Engineer: The target is a DUF3634 family protein from Puniceicoccales, and the binder is a nanobody, a single antibody domain that reaches out with its CDR loops. The site poses a mixed problem: greasy side chains on strands and a nearby loop, with lysines and an arginine close by. A binder has to cover the grease and still give the positive charges and exposed backbone suitable polar partners. Here are the two chains.

Target sequence: MKIASTIRRFLPGTAFVIEIRQGEIRQHSSQKIPSPFLSTLKDKLESEAIESGAIYGVRQSNNITLAFSKEIPKNMRQPLLNTWHIHKQKFR

Starting nanobody: QVQLVESGGGLVQAGGSLKVSCAASGRTISGDTMAWFRQAPGKEREFVSGINGNGITWYADSVKGRFTISRDNTKNTVSLQMDSLKPEDTAVYYCAASDDADGYSTEEEDYDYWGQGTQVTVSS

A model of the two together, with the target as the first chain:
């Protein structure tokens, strides 16, 4: 049996982790994640009935790129990336 | 049929360097999330390093600053340059792949394809 490994620990270079457990999000972030992004994420999680998973904000130079756990459906990822790009300048 | 074959393992003295490589066949890995795991005798397999299709790299705390993961898309290989090796780095090193381009996982269960491993032994 595999235990949820990190309890959403920050790997070096990680700006935030958004954990999904039983459809609820828990965020671990060094800065405030923009509310419009979180609102879109919550809507998508409900719409796709996603109960578990993680979304990571990973620092690359002066940018933050999203990465995803396998539980996040591939068709959900590009819309989340698009929303992130709209709001990412609010994350400092 | 996807196959991952590790190479480059061997015996090296503490403080030394070694590069292990993973050649993929049956699939182009340029859009894959790839990782190295290792297993020391009597221990569970543990995450070492990852690289995804978007160029993000990540490392276990125990190897950060000493190990560098890289991918060569022309050779369809992923490599792990291991510097400042310590006896506790002694393990079988496994290459793993997932067809998710934007992964960031440290969990074995998130990787679909596995190599057979290459032995790295660091003597004091």
């Amino acid at each position: 049996m595999k235990i949820a490994s990190t309890i959403r620990r920050f790997l070096p270079g990680t700006a935030f982790v958004i954990e999904i457990r039983q459809g609820e999000i828990r965020q671990h972030s060094s800065q405030k994640i923009p509310s419009p992004f979180l609102s879109t994420l919550k809507d998508k999680l409900e719409s796709e009935a996603i109960e578990s998973g993680a979304i990571y904000g990973v620092r690359q130079s002066n940018n933050i790129t999203l990465a995803f756990s396998k539980e996040i459906p591939k068709n959900m990822r590009q819309p989340l990336l698009n929303t992130w790009h709209i709001h990412k300048q609010k994350f400092r | 049929q996807v196959q991952l074959v590790e190479s480059g393992g061997g015996l090296v003295q503490a403080g030394g360097s070694l590069k292990v490589s993973c050649a993929a066949s049956g699939r182009t890995i340029s859009g894959d999330t790839m990782a190295w795991f290792r297993q020391a005798p009597g221990k569970e397999r543990e995450f070492v390093s990852g690289i995804n299709g978007n160029g993000i790299t990540w490392y276990a705390d125990s190897v950060k600053g000493r190990f560098t993961i890289s991918r060569d898309n022309t050779k369809n290989t992923v490599s792990l340059q291991m510097d400042s090796l310590k006896p506790e780095d002694t393990a079988v090193y496994y290459c793993a792949a997932s067809d998710d381009a934007d992964g960031y996982s440290t969990e074995e269960e998130d990787y679909d394809y596995w190599g057979q491993g290459t032995q790295v032994t660091v003597s004091s």

Analyst: Residue numbers simply count along each chain as written, not by an antibody scheme. Every verdict on binding comes from a predicted score for the interface, and the structures are modelled too, so nothing here is measured.

In the starting model, Y104 in CDR3 covers target L11, Y56, V58 and A67 and hydrogen-bonds to T14. Beside it, D102 pairs with the backbone of F68 and forms a salt bridge with R77. In CDR2, I56 lies against V58, Q60 and T65, while W58 covers L11. This design is the first baseline.

Engineer: Take N54K, Y59F and D100Y together. The first two are in CDR2, where N54 only grazes target Q60 and Y59 has no lasting contact. D100, in CDR3, rests on K70 and forms salt bridges with K74 and R77. How does the mutant fare?

Analyst: It ranks lower than the baseline, so the baseline stands. The model finds no placement it trusts for the three new residues, so there are no new contacts to read. Tyrosine's bulk, where a small acid sat, may be part of the trouble, but three substitutions arrive together and none can be singled out.

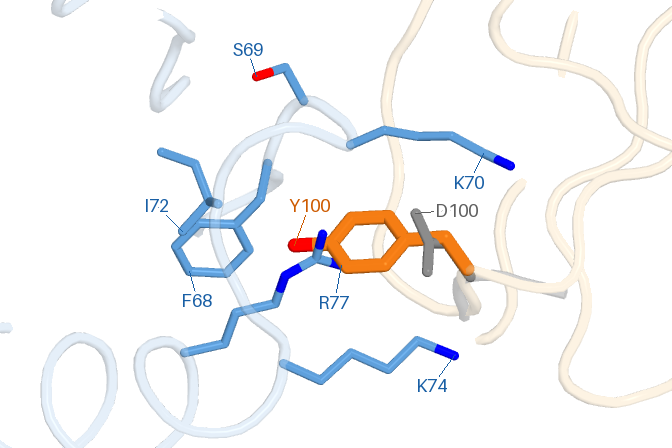
D100Y laid onto the earlier design's pose, with the old side chain gray, the new one orange, and target residues F68, S69, K70, I72, K74 and R77 blue. Throughout, dashed lines are the polar contacts of just the one model drawn; only those that persist from model to model count as bonds in the text.

Engineer: Back on the starting design, what about T57L in CDR2? T57 has no lasting contact with the target, so this swaps a small polar side chain for a greasy one.

Analyst: The substitution is predicted to be harmless, with no real change in rank, and the baseline is kept. L57 doesn't reach the target either. Its added grease probably counts for little because it finds no target surface to cover.

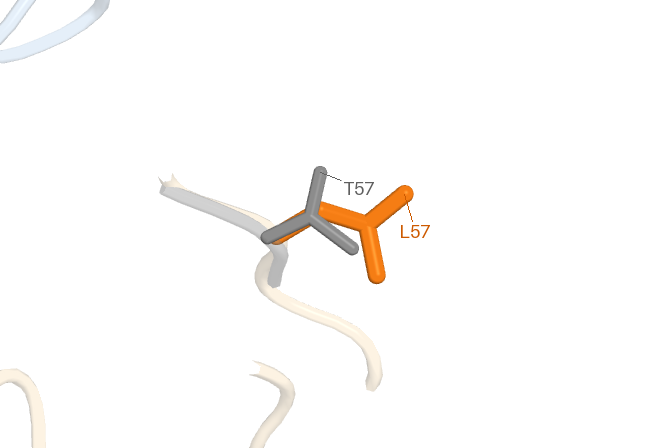
T57L, with no target residue close enough to be drawn.

Engineer: Then G103S, in CDR3 between D102 and Y104. Glycine has no side chain, and here it only skims target A67 and F68. Does a small hydroxyl help?

Analyst: By the model, this mutant is about as likely to bind as the baseline, which remains in place. S103 skims the same two residues and gains no firm contact, which plausibly explains the flat result.

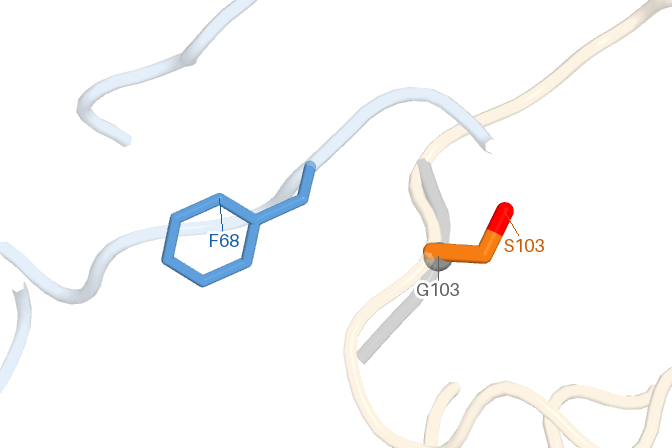
G103S beside target residue F68.

Engineer: Further along CDR3, E107S and E108P come as a pair. E107 rests against target S5, while E108 has no steady partner. Two acids disappear at once.

Analyst: The pair ranks level with the baseline, so neither is carried forward. S107 loses the contact with S5, P108 makes none, and I56 in CDR2 also lets go of Q60. The E107 contact therefore looks dispensable, perhaps because it lies at the margin of the interface.

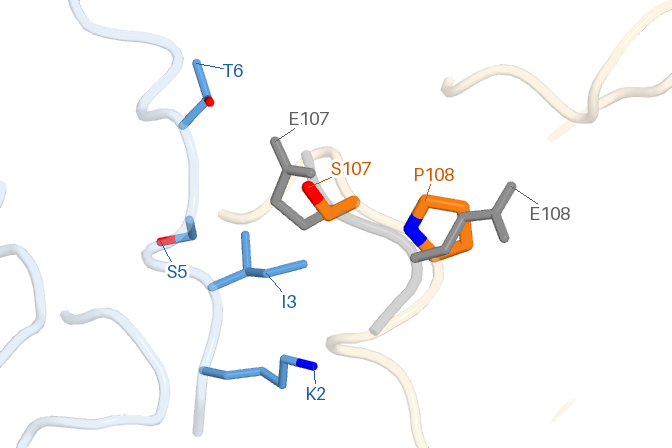
E107S and E108P near target residues K2, I3, S5 and T6.

Engineer: Return to position 100 with D100N alone. The aspartate rests on target K70 and has salt bridges with K74 and R77. Asparagine is nearly the same size but carries no charge.

Analyst: This mutant ranks far higher and becomes the new baseline. The N100 side chain hydrogen-bonds to the backbone of F68 and to R77, and still rests on K70. Around it, Y104 now also packs against T14, and D110 picks up a salt bridge with K70. In exchange, the salt bridges from D99 to K74 and from D112 to K70 disappear, as does I56's contact with T65.

A likely reason is that a small, neutral amide suits the mix of backbone and positive charge here better than a full negative charge does.

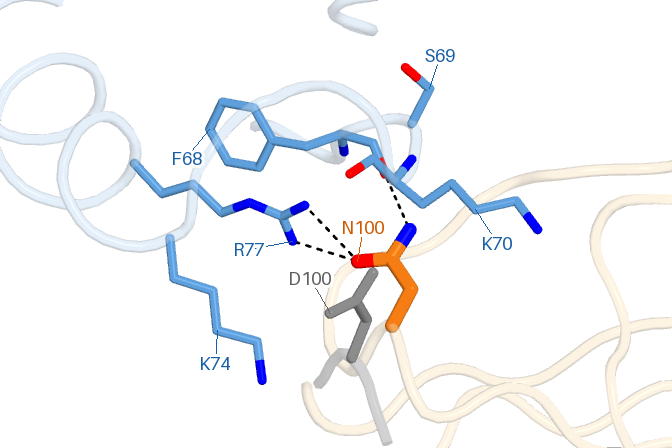
D100N near target residues F68, S69, K70, K74 and R77.

Engineer: With N100 in place, is G103S worth repeating? G103 still only grazes target A67 and F68.

Analyst: On this background the substitution is predicted to be harmful, and the baseline keeps its glycine. S103 grazes the same residues as before, and I56 even regains its contact with T65. The listed contacts don't account for the drop. One possibility is that the improved interface has less tolerance for even a small added side chain.

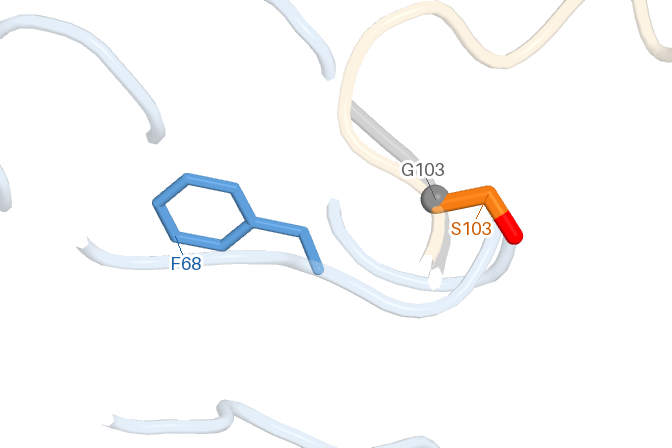
G103S on the N100 background, beside target residue F68.

Engineer: In CDR2, G55 barely meets target Q60. What does G55A do by itself?

Analyst: It leaves the rank essentially where it was, and the baseline is unchanged. The backbone of A55 now hydrogen-bonds to Q60, but the salt bridge from D110 to K70 is lost. Those two changes may roughly cancel.

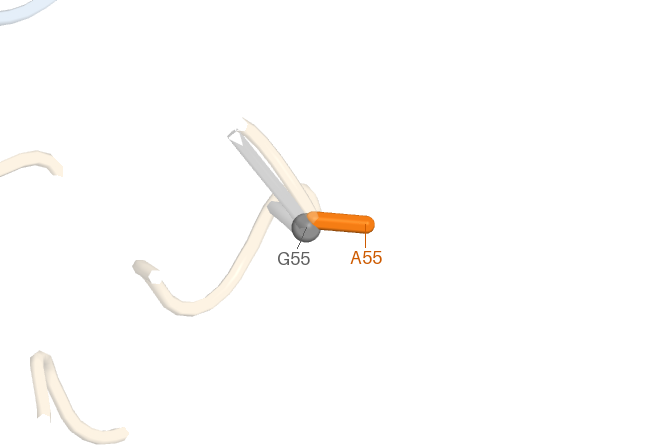
G55A, with no target residue close enough to be drawn.

Engineer: Now Y104V, in the middle of CDR3. The tyrosine packs against target L11, T14, Y56, V58 and A67, and hydrogen-bonds to T14. Valine is greasy but much smaller, with no hydroxyl.

Analyst: The mutant is far less likely to bind, by the model, and Y104 stays in the baseline. V104 has no placement the model trusts. Valine can't offer the same broad aromatic surface or the hydroxyl, so it probably leaves much of this patch uncovered.

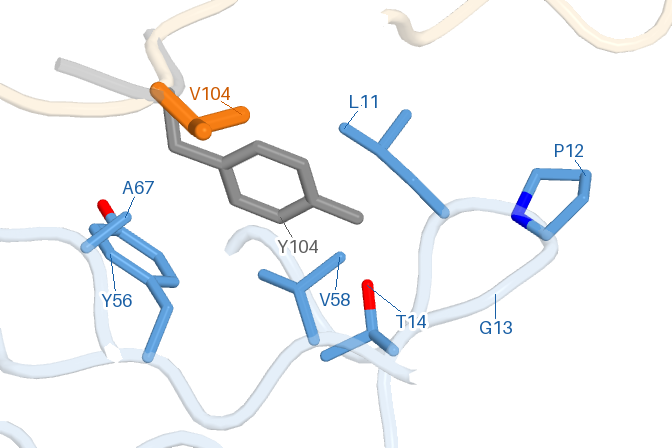
Y104V laid onto the earlier design's pose, with target residues L11, P12, G13, T14, Y56, V58 and A67.

Engineer: Next, G55A returns along with W58F and A101P. W58, in CDR2, covers target L11. G55 merely brushes Q60, and A101 in CDR3 touches nothing for long.

Analyst: Together they rank higher, and all three enter the baseline. F58 still covers L11, P101 just grazes R77, and A55 has no steady contact. A smaller aromatic seems sufficient over L11. G55A was neutral alone, but that doesn't show which substitution, or which combination, brings the gain.

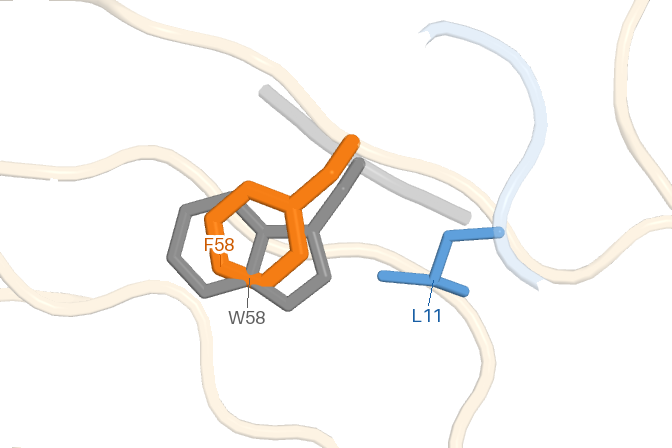
W58F against target residue L11.

Engineer: Proline is the stiffest option for a loop. How do A55P and G103P do together? A55 has no lasting target contact, and G103 only skims A67 and F68.

Analyst: The pair is predicted to be strongly harmful, so the baseline keeps A55 and G103. Neither proline has a trusted placement. Proline restricts the backbone, and that may disturb the loops that hold the real contacts, though the two effects can't be separated.

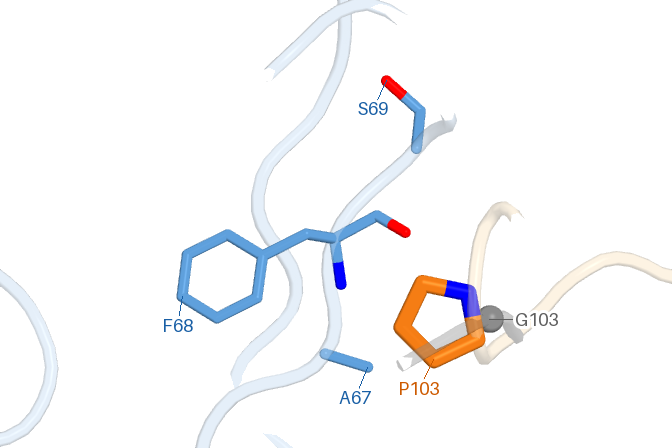
G103P laid onto the earlier design's pose, with target residues A67, F68 and S69.

Engineer: Three CDR3 substitutions now: D99T, T106F and D110W. D99 currently has no steady target contact, T106 packs on L11, and the backbone of D110 hydrogen-bonds to K70.

Analyst: This mutant falls far below the baseline, which is retained. The model can't place any of the three new residues with confidence. Two large aromatics replacing smaller side chains may crowd the loop, but the result doesn't say which substitution does the damage.

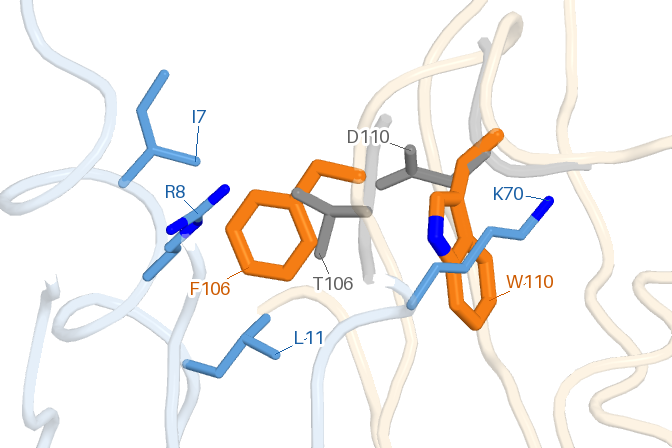
T106F and D110W laid onto the earlier design's pose, with target residues I7, R8, L11 and K70.

Engineer: Valine lacked a hydroxyl at 104. Threonine has one, so what of Y104T? The tyrosine still packs on target L11, T14, Y56, V58 and A67, with its hydrogen bond to T14.

Analyst: The substitution drops the design a long way in the ranking, and the tyrosine remains. T104 has no reliable placement. Having a hydroxyl is evidently not enough here; threonine is probably too small to cover what the aromatic ring covers.

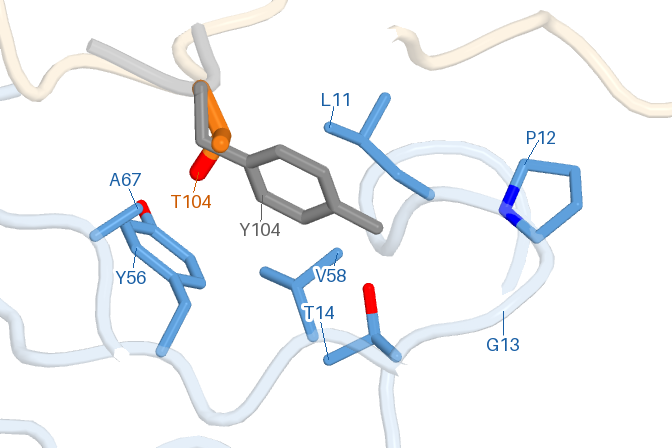
Y104T near target residues L11, P12, G13, T14, Y56, V58 and A67.

Engineer: Try T106S with E107R, both in CDR3. T106 packs on target L11, and E107 lightly touches I7. One side chain shrinks, and the other changes from negative to positive.

Analyst: The model makes this mutant more likely to bind, and both substitutions join the baseline. S106 keeps its place on L11, while R107 only brushes S5. Contacts this similar don't explain the gain, and the pair can't be split. They do suggest that the smaller S106 is compatible with covering L11.

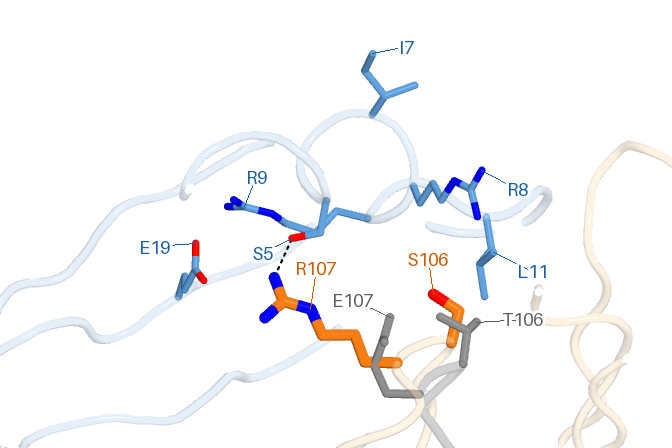
T106S and E107R near target residues S5, I7, R8, R9, L11 and E19.

Engineer: What about F58Y, N100D and S106T together? F58 and S106 both pack on target L11. N100 hydrogen-bonds to the F68 backbone and to R77, and rests on K70.

Analyst: The trio ranks far lower, and the baseline holds. Yet the model still shows plenty of contact. Y58 stays on L11, T106 stays there too and adds a hydrogen bond to R8, and D102 gains packing on R77. D100 forms a salt bridge with R77 and rests on K70, but its bond to the F68 backbone is gone, as is F47's contact with L11.

The loss at F68 fits the earlier preference for asparagine over aspartate, though the other two substitutions may contribute.

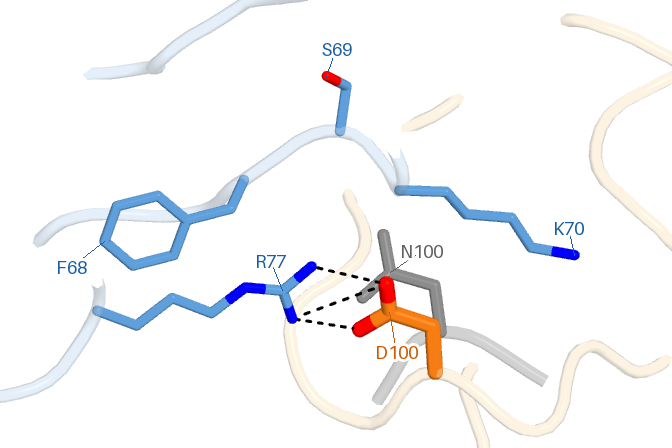
N100D near target residues F68, S69, K70 and R77.

Engineer: Suppose the loop becomes greasier, with D102F, Y104L and S106F. D102 pairs with the F68 backbone through its own backbone, packs on F68 and bridges to R77. Y104 covers the L11, T14, Y56, V58 and A67 patch and bonds to T14, while S106 sits on L11.

Analyst: That is predicted to be greatly harmful, and none of it is kept. No trusted placement emerges for the new residues. The trio removes the acid that faces R77 and the aromatic ring at 104, and either loss could plausibly matter; the contributions can't be divided.

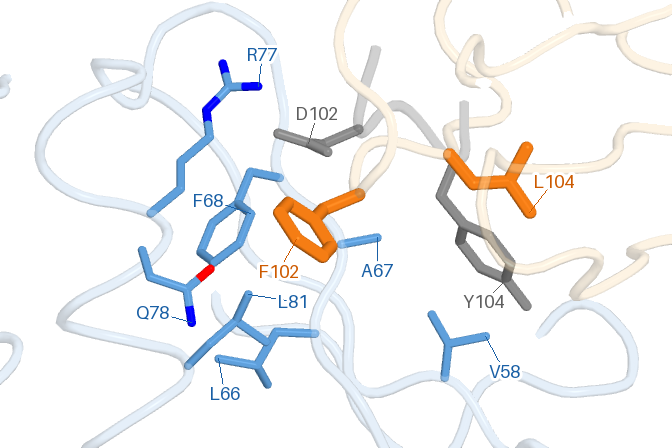
D102F and Y104L near target residues V58, L66, A67, F68, R77, Q78 and L81.

Engineer: And the more polar direction: I56K, D102E and Y104K? I56 packs on target Q60 and T65. D102 has the F68 and R77 contacts, and Y104 its broad patch and the bond to T14.

Analyst: The model puts this mutant far below the baseline, which again survives. All three new residues lack a dependable placement. D102E preserves the negative charge, so charge alone doesn't rescue the design. Lysine at 104 probably suits a greasy patch poorly, but the blame remains shared.

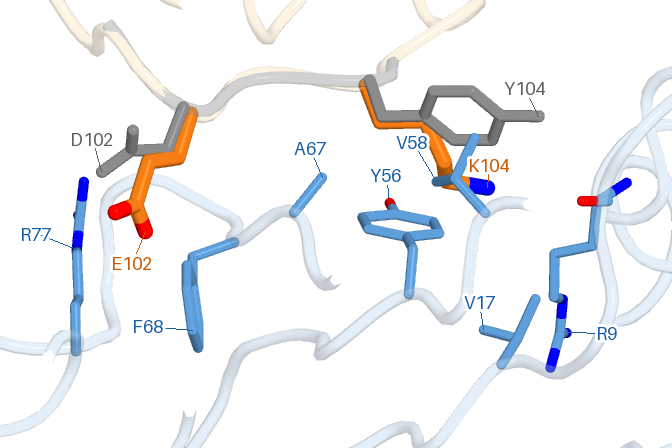
D102E and Y104K laid onto the earlier design's pose, with target residues R9, V17, Y56, V58, A67, F68 and R77.

Engineer: So which design stands at the end, and what does it carry?

Analyst: The best is the mutant that added T106S and E107R. Relative to the start it has G55A, W58F, D100N, A101P, T106S and E107R, and it ranks far higher, with a confidently modelled interface.

Final nanobody: QVQLVESGGGLVQAGGSLKVSCAASGRTISGDTMAWFRQAPGKEREFVSGINGNAITFYADSVKGRFTISRDNTKNTVSLQMDSLKPEDTAVYYCAASDNPDGYSSREEDYDYWGQGTQVTVSS

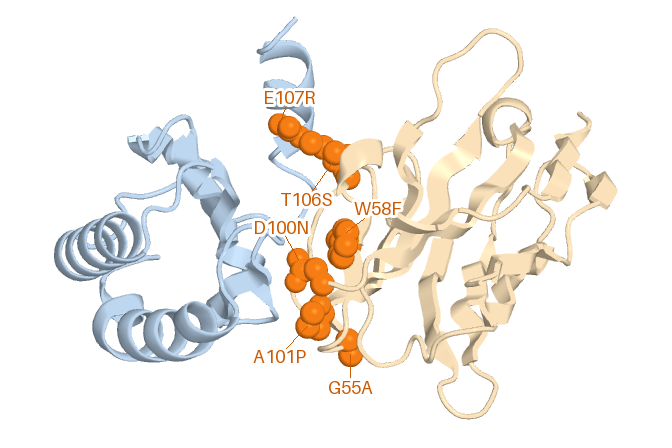
The whole final complex, with the target pale blue, the binder pale orange, and the side chains that differ from the start shown as orange spheres.

Engineer: What, then, does this target want from a binder?

Analyst: The predictions favor a large aromatic with a hydroxyl at binder position 104. Tyrosine covers target L11, T14, Y56, V58 and A67 and bonds to T14. Valine and threonine each fail badly alone, and leucine and lysine fail in company.

At 100, they favor a small, neutral amide that can bond to the F68 backbone and R77. Aspartate is clearly poorer in the direct swap, and tyrosine did badly as part of a group.

Keep D102 for its contacts with F68 and R77, though its substitutions were never tested apart from changes at 104. I56 is also worth keeping over Q60 and T65, with the same caution.

Around L11, phenylalanine at 58 and serine at 106 both belong to the best design, but their individual value is unresolved. Avoid phenylalanine at 106 and proline at 55 or 103 as cautious choices, since each appeared only in failing groups. Leave G103 alone: serine was neutral at first, then harmful once N100 was present. Above all, more contacts or more charge don't guarantee a better predicted binder here; the fit around Y104 and N100 deserves protection first.